The binder covered a largely helical surface of a Ppx/GppA phosphatase domain-containing protein from Hydrogenophaga. An acidic patch lay at one end, small nonpolar side chains near the middle, and a loop with exposed backbone at the other end. The binder, a 64-residue miniprotein, met this surface with two helices.

Target sequence: MNAADTGPQLALDIGARETMITAATGVSWTLPVGTGSLWPLTPSGPSALAVENGIQTVEDAIERIAAQVPRGARMVLSARSLAPLQRGGAIAALAQGSIGLDGIEREYQLLAARAVGAPSVRSTGFDDAAGDAVLLILRELMHHLGVVSLQPRG

Starting binder: SRERLEFRLRYAISLIRMLVDYFVDHGPNFSREQKRSFRDQLPRMLANLGRSIEDYIEELRREQ

Structure prediction before any mutation:
Amino acid sequence: MNAADTGPQLALDIGARETMITAATGVSWTLPVGTGSLWPLTPSGPSALAVENGIQTVEDAIERIAAQVPRGARMVLSARSLAPLQRGGAIAALAQGSIGLDGIEREYQLLAARAVGAPSVRSTGFDDAAGDAVLLILRELMHHLGVVSLQPRG
Amino acid sequence: SRERLEFRLRYAISLIRMLVDYFVDHGPNFSREQKRSFRDQLPRMLANLGRSIEDYIEELRREQ
């Protein structure tokens, strides 16, 4: 048993223009960020500047609700939140089960390397750009809300 | 909070470092488009970092 098994559970739904977090009590929070709101979805993926701006945008959105959201949570992701990641093959561990912060950080380093122009083991495309946006949102949520694991809803 | 602003600073510095390292390592072979992209991106990223530093300093002052 790991620490992720004991934390509160939050449902996470990442859409094109907004992200919703829902507690078991039914309380929900909506962030005005989504897969289509951070940067243009192009085959080349986001530039380094776009990634930097995206980080700031998501952080600013999270700041408005961070004090209200239970910390140490496990997040259960909706199917539409997972779809961009699964299609690109970028996070196989998440597609097969839960993933922690270390795994998300590793995937972010690959995104950052592509954004600065370095070679990457992951190809880019329209769907991969949406996956990169999902990845950025997940990374910021884990860091700023103290999320300990992410897993598919089932 | 101060911890969130620290993450913002660390993320920005890390990304800027990666961009500069890539330019230094590969710049002699850059196309005209790559050189233009670097020239357009880096000053804007540095300006954003400067604003992030100001935000962090202001947060430290509020904690007093």

Every structure and binding outcome described here was computed rather than measured. Each round was compared with the parent sequence, the best design up to that point.

## Round 1: Y22N

Y22N replaced a tyrosine on the binder's first helix that lay against target V116, G117 and A118 and hydrogen-bonded to the G117 backbone. The swap was predicted to improve binding greatly and was kept. Asparagine bonded to the backbones of both V116 and G117, and binder H26 reached target P119, suggesting that a shorter polar side chain fitted the loop more closely.

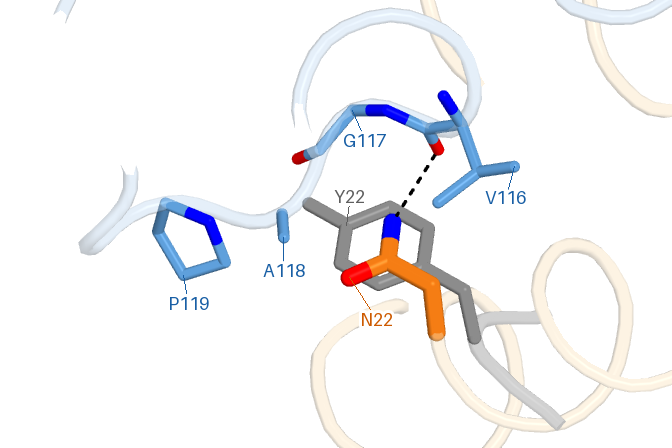
Y22N beside target V116, G117, A118 and P119, with the old side chain gray, the new one orange and target residues blue. In every panel, a dashed line is a polar contact in that particular model; the text goes by what most predictions agree on, which may be fewer bonds.

## Round 2: N48W

On the second helix, N48W replaced an asparagine hydrogen-bonded to target E52. Predicted binding was severely impaired. The variant could not be placed reliably, perhaps because the indole was too bulky for this polar spot.

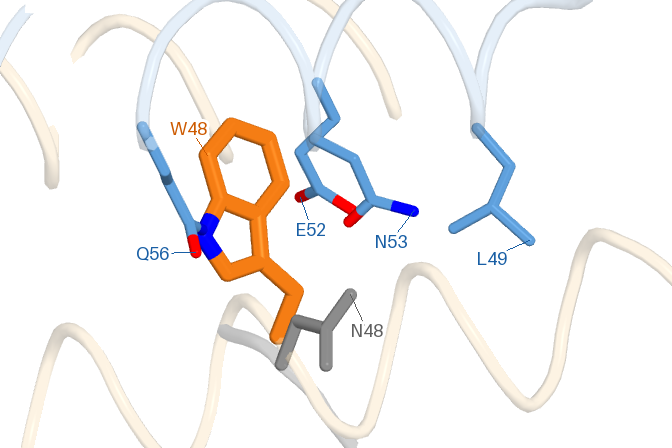
N48W superimposed on the parent pose, near target L49, E52, N53 and Q56.

## Round 3: Q41I

Binder Q41, swapped here for isoleucine, had touched target L49 and hydrogen-bonded to the A48 and L49 backbone. Q41I was predicted to impair binding sharply. No dependable pose emerged; a branched hydrocarbon probably suited the exposed backbone poorly.

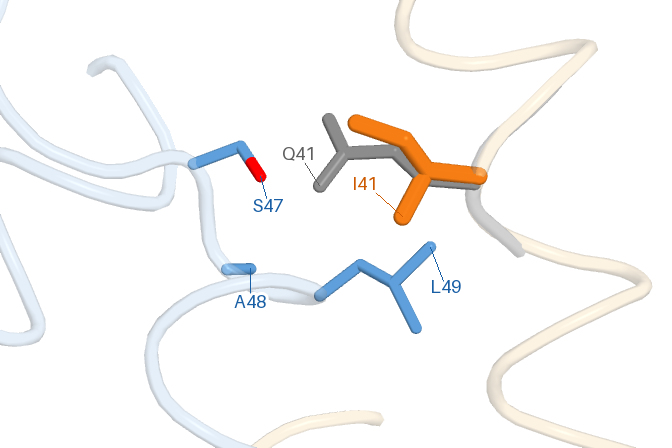
Q41I superimposed on the parent pose, near target S47, A48 and L49.

## Round 4: F7T and L19I

F7T removed a ring resting on target E59, H143 and H144, while L19I altered a leucine touching target V116. Together they greatly impaired predicted binding. T7 retained only H144, whereas I19 still met V116. The lost ring was the likelier cause, although neither swap was tested alone.

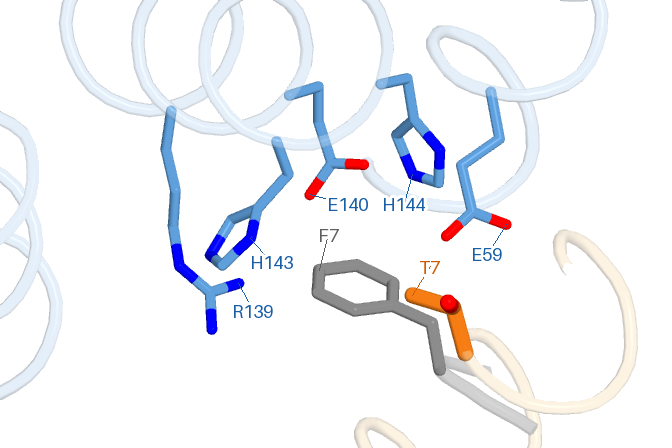
F7T with target E59, R139, E140, H143 and H144.

## Round 5: L15A

L15A shortened a central leucine seated among target A48, V51, E52 and A112. Binding was predicted to be much impaired. Alanine only grazed target V116, presumably leaving this mostly nonpolar patch unfilled.

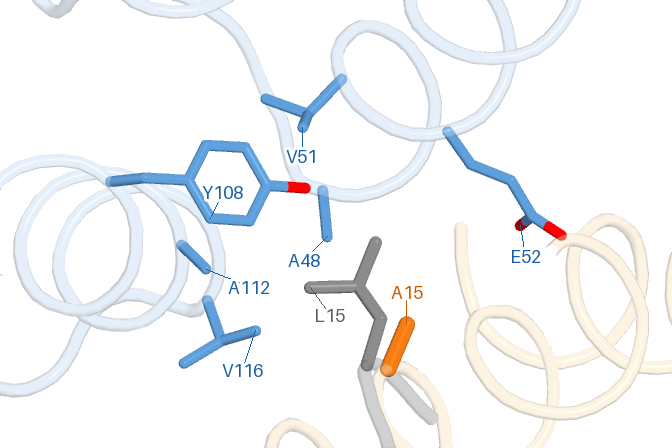
L15A with target A48, V51, E52, A112 and V116.

## Round 6: R8L

R8L replaced an arginine that lay against target Q56 and formed salt bridges with E59 and D60. The prediction was a large impairment of binding. No trustworthy pose was found, plausibly because leucine could not pair with the two acids.

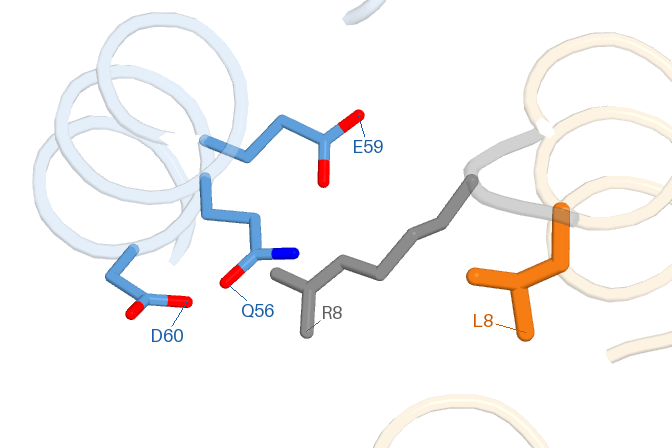
R8L superimposed on the parent pose, near target Q56, E59 and D60.

## Round 7: R4Y

One helical turn away, R4Y removed an arginine that touched target E59 and formed salt bridges with D60 and E63. This was predicted to impair binding. Tyrosine contacted only E63, apparently too little to repay the lost interactions.

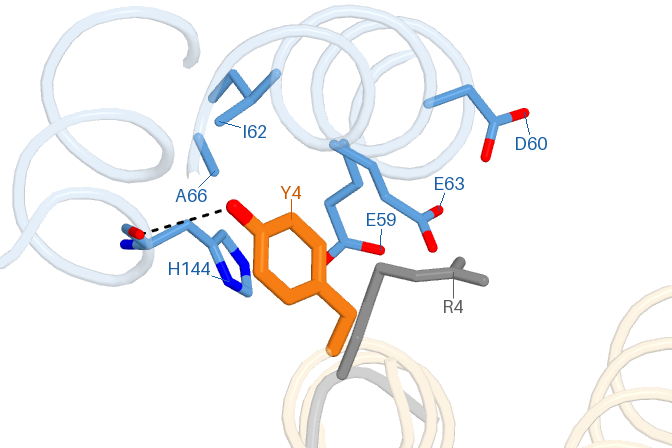
R4Y with target E59, D60, E63 and H144.

## Round 8: Y11E and Q41T

Y11E replaced a tyrosine hydrogen-bonded to target E105, R139 and H143, and Q41T replaced the glutamine bonded to the target's A48 and L49 backbone. Predicted binding was essentially unchanged, and the parent sequence stood. E11 formed a salt bridge with R139, while T41 scarcely reached L49. A gain may have offset a loss, but the effects could not be separated.

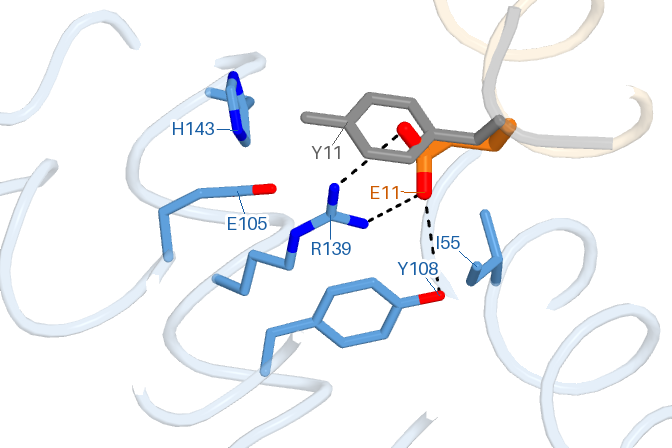
Y11E with target E105, R139 and H143.

## Round 9: Q41R

Q41R put arginine in place of the same glutamine, with its bonds to the target backbone at A48 and L49. It was predicted to impair binding heavily. The binder had no reliable placement, possibly because the longer, charged side chain could not match the amide's geometry.

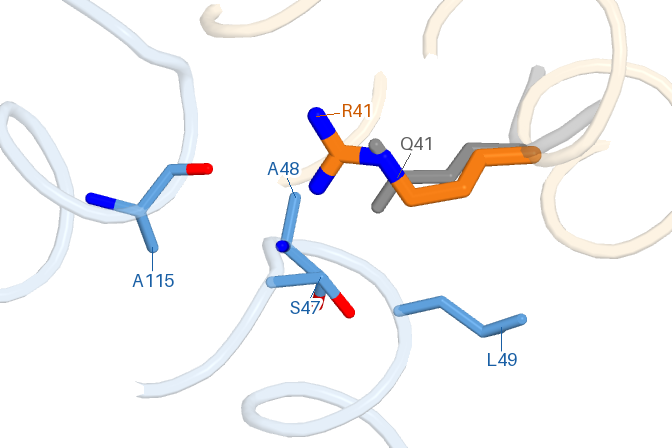
Q41R superimposed on the parent pose, near target S47, A48, L49 and A115.

## Round 10: Y11S and R44Q

Y11S removed the tyrosine bonded to target E105, R139 and H143, and R44Q replaced an arginine resting on target L49. The pair improved predicted binding, and both entered the parent sequence. S11 kept a hydrogen bond to R139, Q44 still touched L49, and binder F7 and R8 gained packing against target R139 and E59, respectively. Serine may have let the first helix settle, though this round alone could not assign credit.

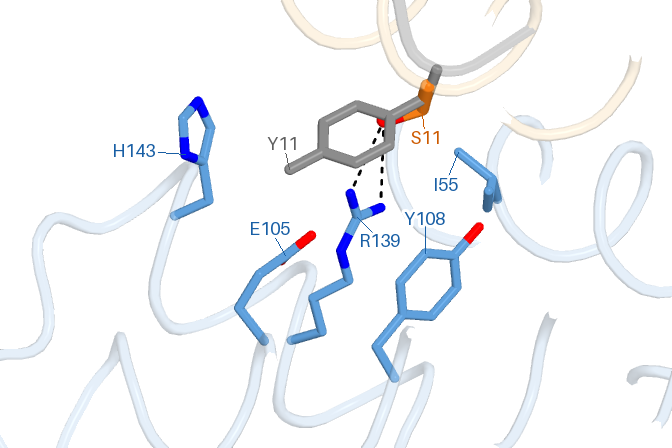
Y11S with target E105, R139 and H143.

## Round 11: Q41R

Applied to the new parent sequence, Q41R again removed the amide bonded to the target's A48 and L49 backbone. Binding was predicted to be impaired, though less severely than before. Arginine lay against target S47 without those hydrogen bonds, which probably explained the cost.

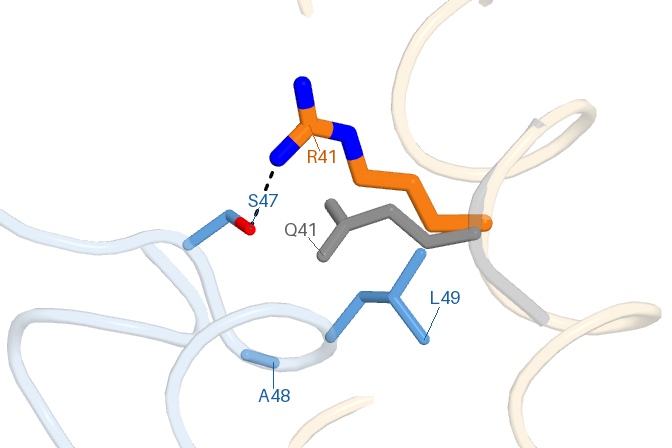
Q41R with target S47, A48 and L49.

## Round 12: R4I

R4I replaced an arginine that by now touched target H144 and formed a salt bridge only with E63. Predicted to improve binding, the swap was carried forward. Isoleucine nestled against E59, E63 and H144, and the backbone of binder S1 gained a hydrogen bond to E63. In this background, nonpolar packing seemed to serve better than charge.

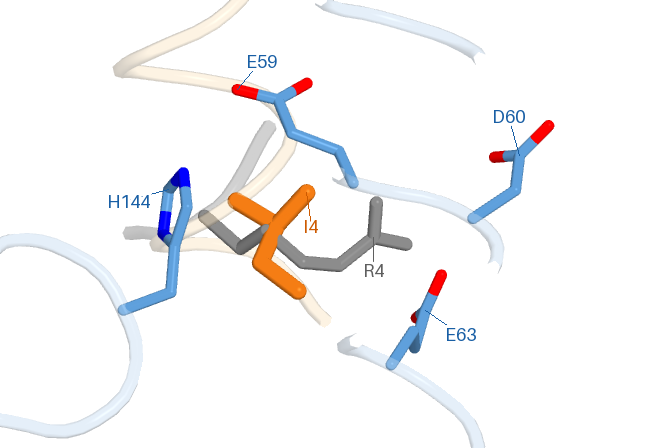
R4I with target E59, D60, E63 and H144.

## Round 13: M45V

M45V shortened a second-helix methionine spanning target A48, L49 and E52. A large impairment of predicted binding followed. Valine touched only L49, suggesting that methionine's reach mattered; valine's lower helix propensity may also have contributed.

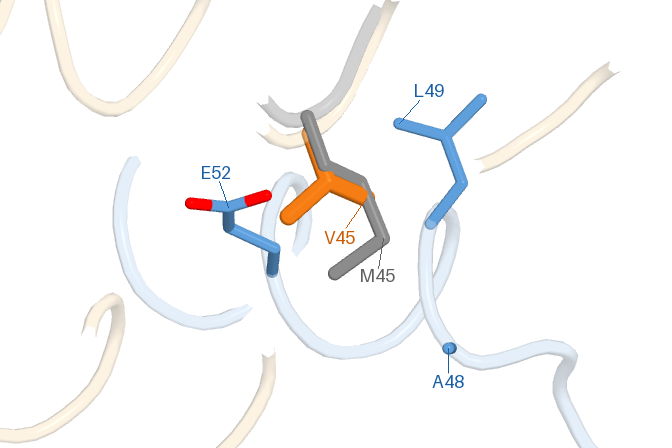
M45V with target A48, L49 and E52.

## Round 14: L15E

L15E introduced an acid where leucine had met target V51, E52 and A112. It was predicted to impair binding drastically. No credible pose remained, probably because the carboxylate faced both nonpolar neighbours and the like charge of E52.

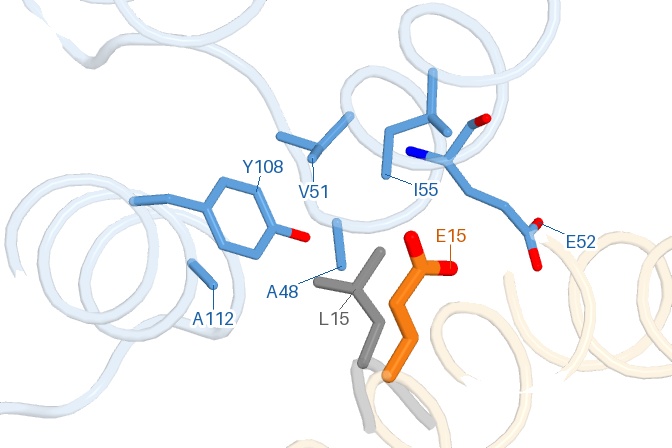
L15E superimposed on the parent pose, near target A48, V51, E52 and A112.

## Round 15: S11Y

S11Y restored tyrosine in place of the serine bonded to target R139. The reversal impaired predicted binding. Tyrosine leaned on R139 without a hydrogen bond, and binder L15 lost contact with target A112, hinting that the ring disturbed the helix's seating. With Q44 unchanged, this showed that serine was favored in its own right.

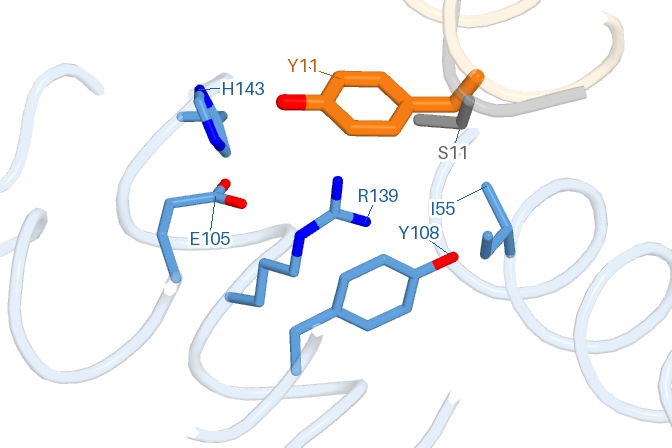
S11Y with target I55, Y108, R139 and H143.

## Round 16: I4F

I4F enlarged the isoleucine lying against target E59, E63 and H144. Predicted binding stayed about level, so isoleucine remained. Phenylalanine kept those contacts and added target I62 and A66, but the wider coverage brought no evident benefit.

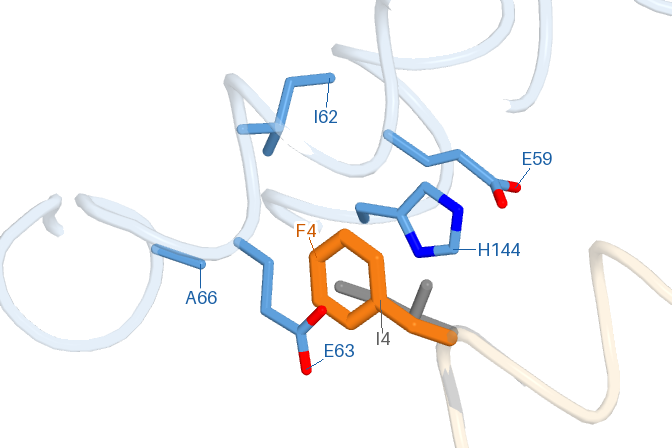
I4F with target E59, I62, E63, A66 and H144.

## Round 17: L9I

L9I changed a first-helix leucine that had no consistent contact with the target. The swap was predicted to improve binding and was retained. Isoleucine made no lasting contact either, so the interface did not explain the gain.

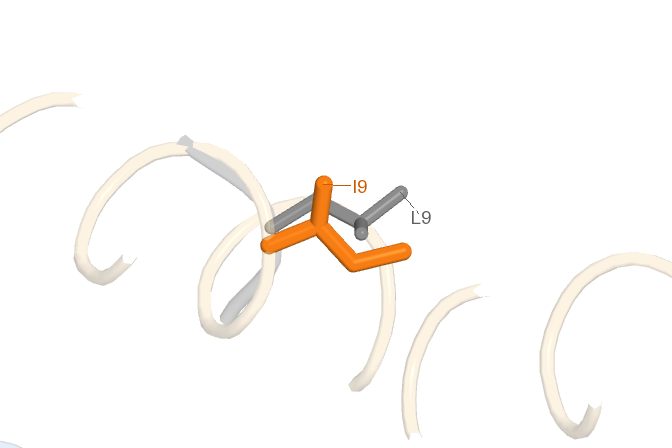
L9I, with no target residue near enough to be drawn.

## What the predictions favored

The best design carried R4I, L9I, Y11S, Y22N and R44Q, and its predicted binding was greatly improved over the start.

Final binder: SREILEFRIRSAISLIRMLVDNFVDHGPNFSREQKRSFRDQLPQMLANLGRSIEDYIEELRREQ

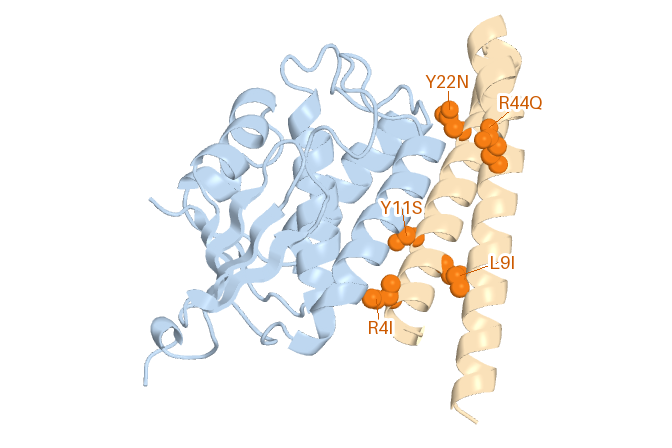
The final complex, with the target pale blue, the binder pale orange and side chains differing from the start as orange spheres.

On the binder's first helix, the predictions favored leucine at 15 against target V51 and A112, and arginine at 8 opposite target E59 and D60. Compact polar residues did better than tyrosine at 22, where asparagine bonded to the target backbone, and at 11, where serine met target R139. Position 4 accepted nonpolar isoleucine or phenylalanine, although tyrosine fared poorly in an earlier background. The ring at 7 was probably worth keeping, and isoleucine was preferred at 9 for reasons that remained unclear.

On the second helix, they favored amides at 41 and 48, bonding to the target's A48 and L49 backbone and to E52 and N53, respectively, with a long, flexible methionine at 45 between them. They argued against shrinking or charging position 15, replacing the charge at 8 with leucine, and placing isoleucine or arginine at 41, valine at 45 or tryptophan at 48.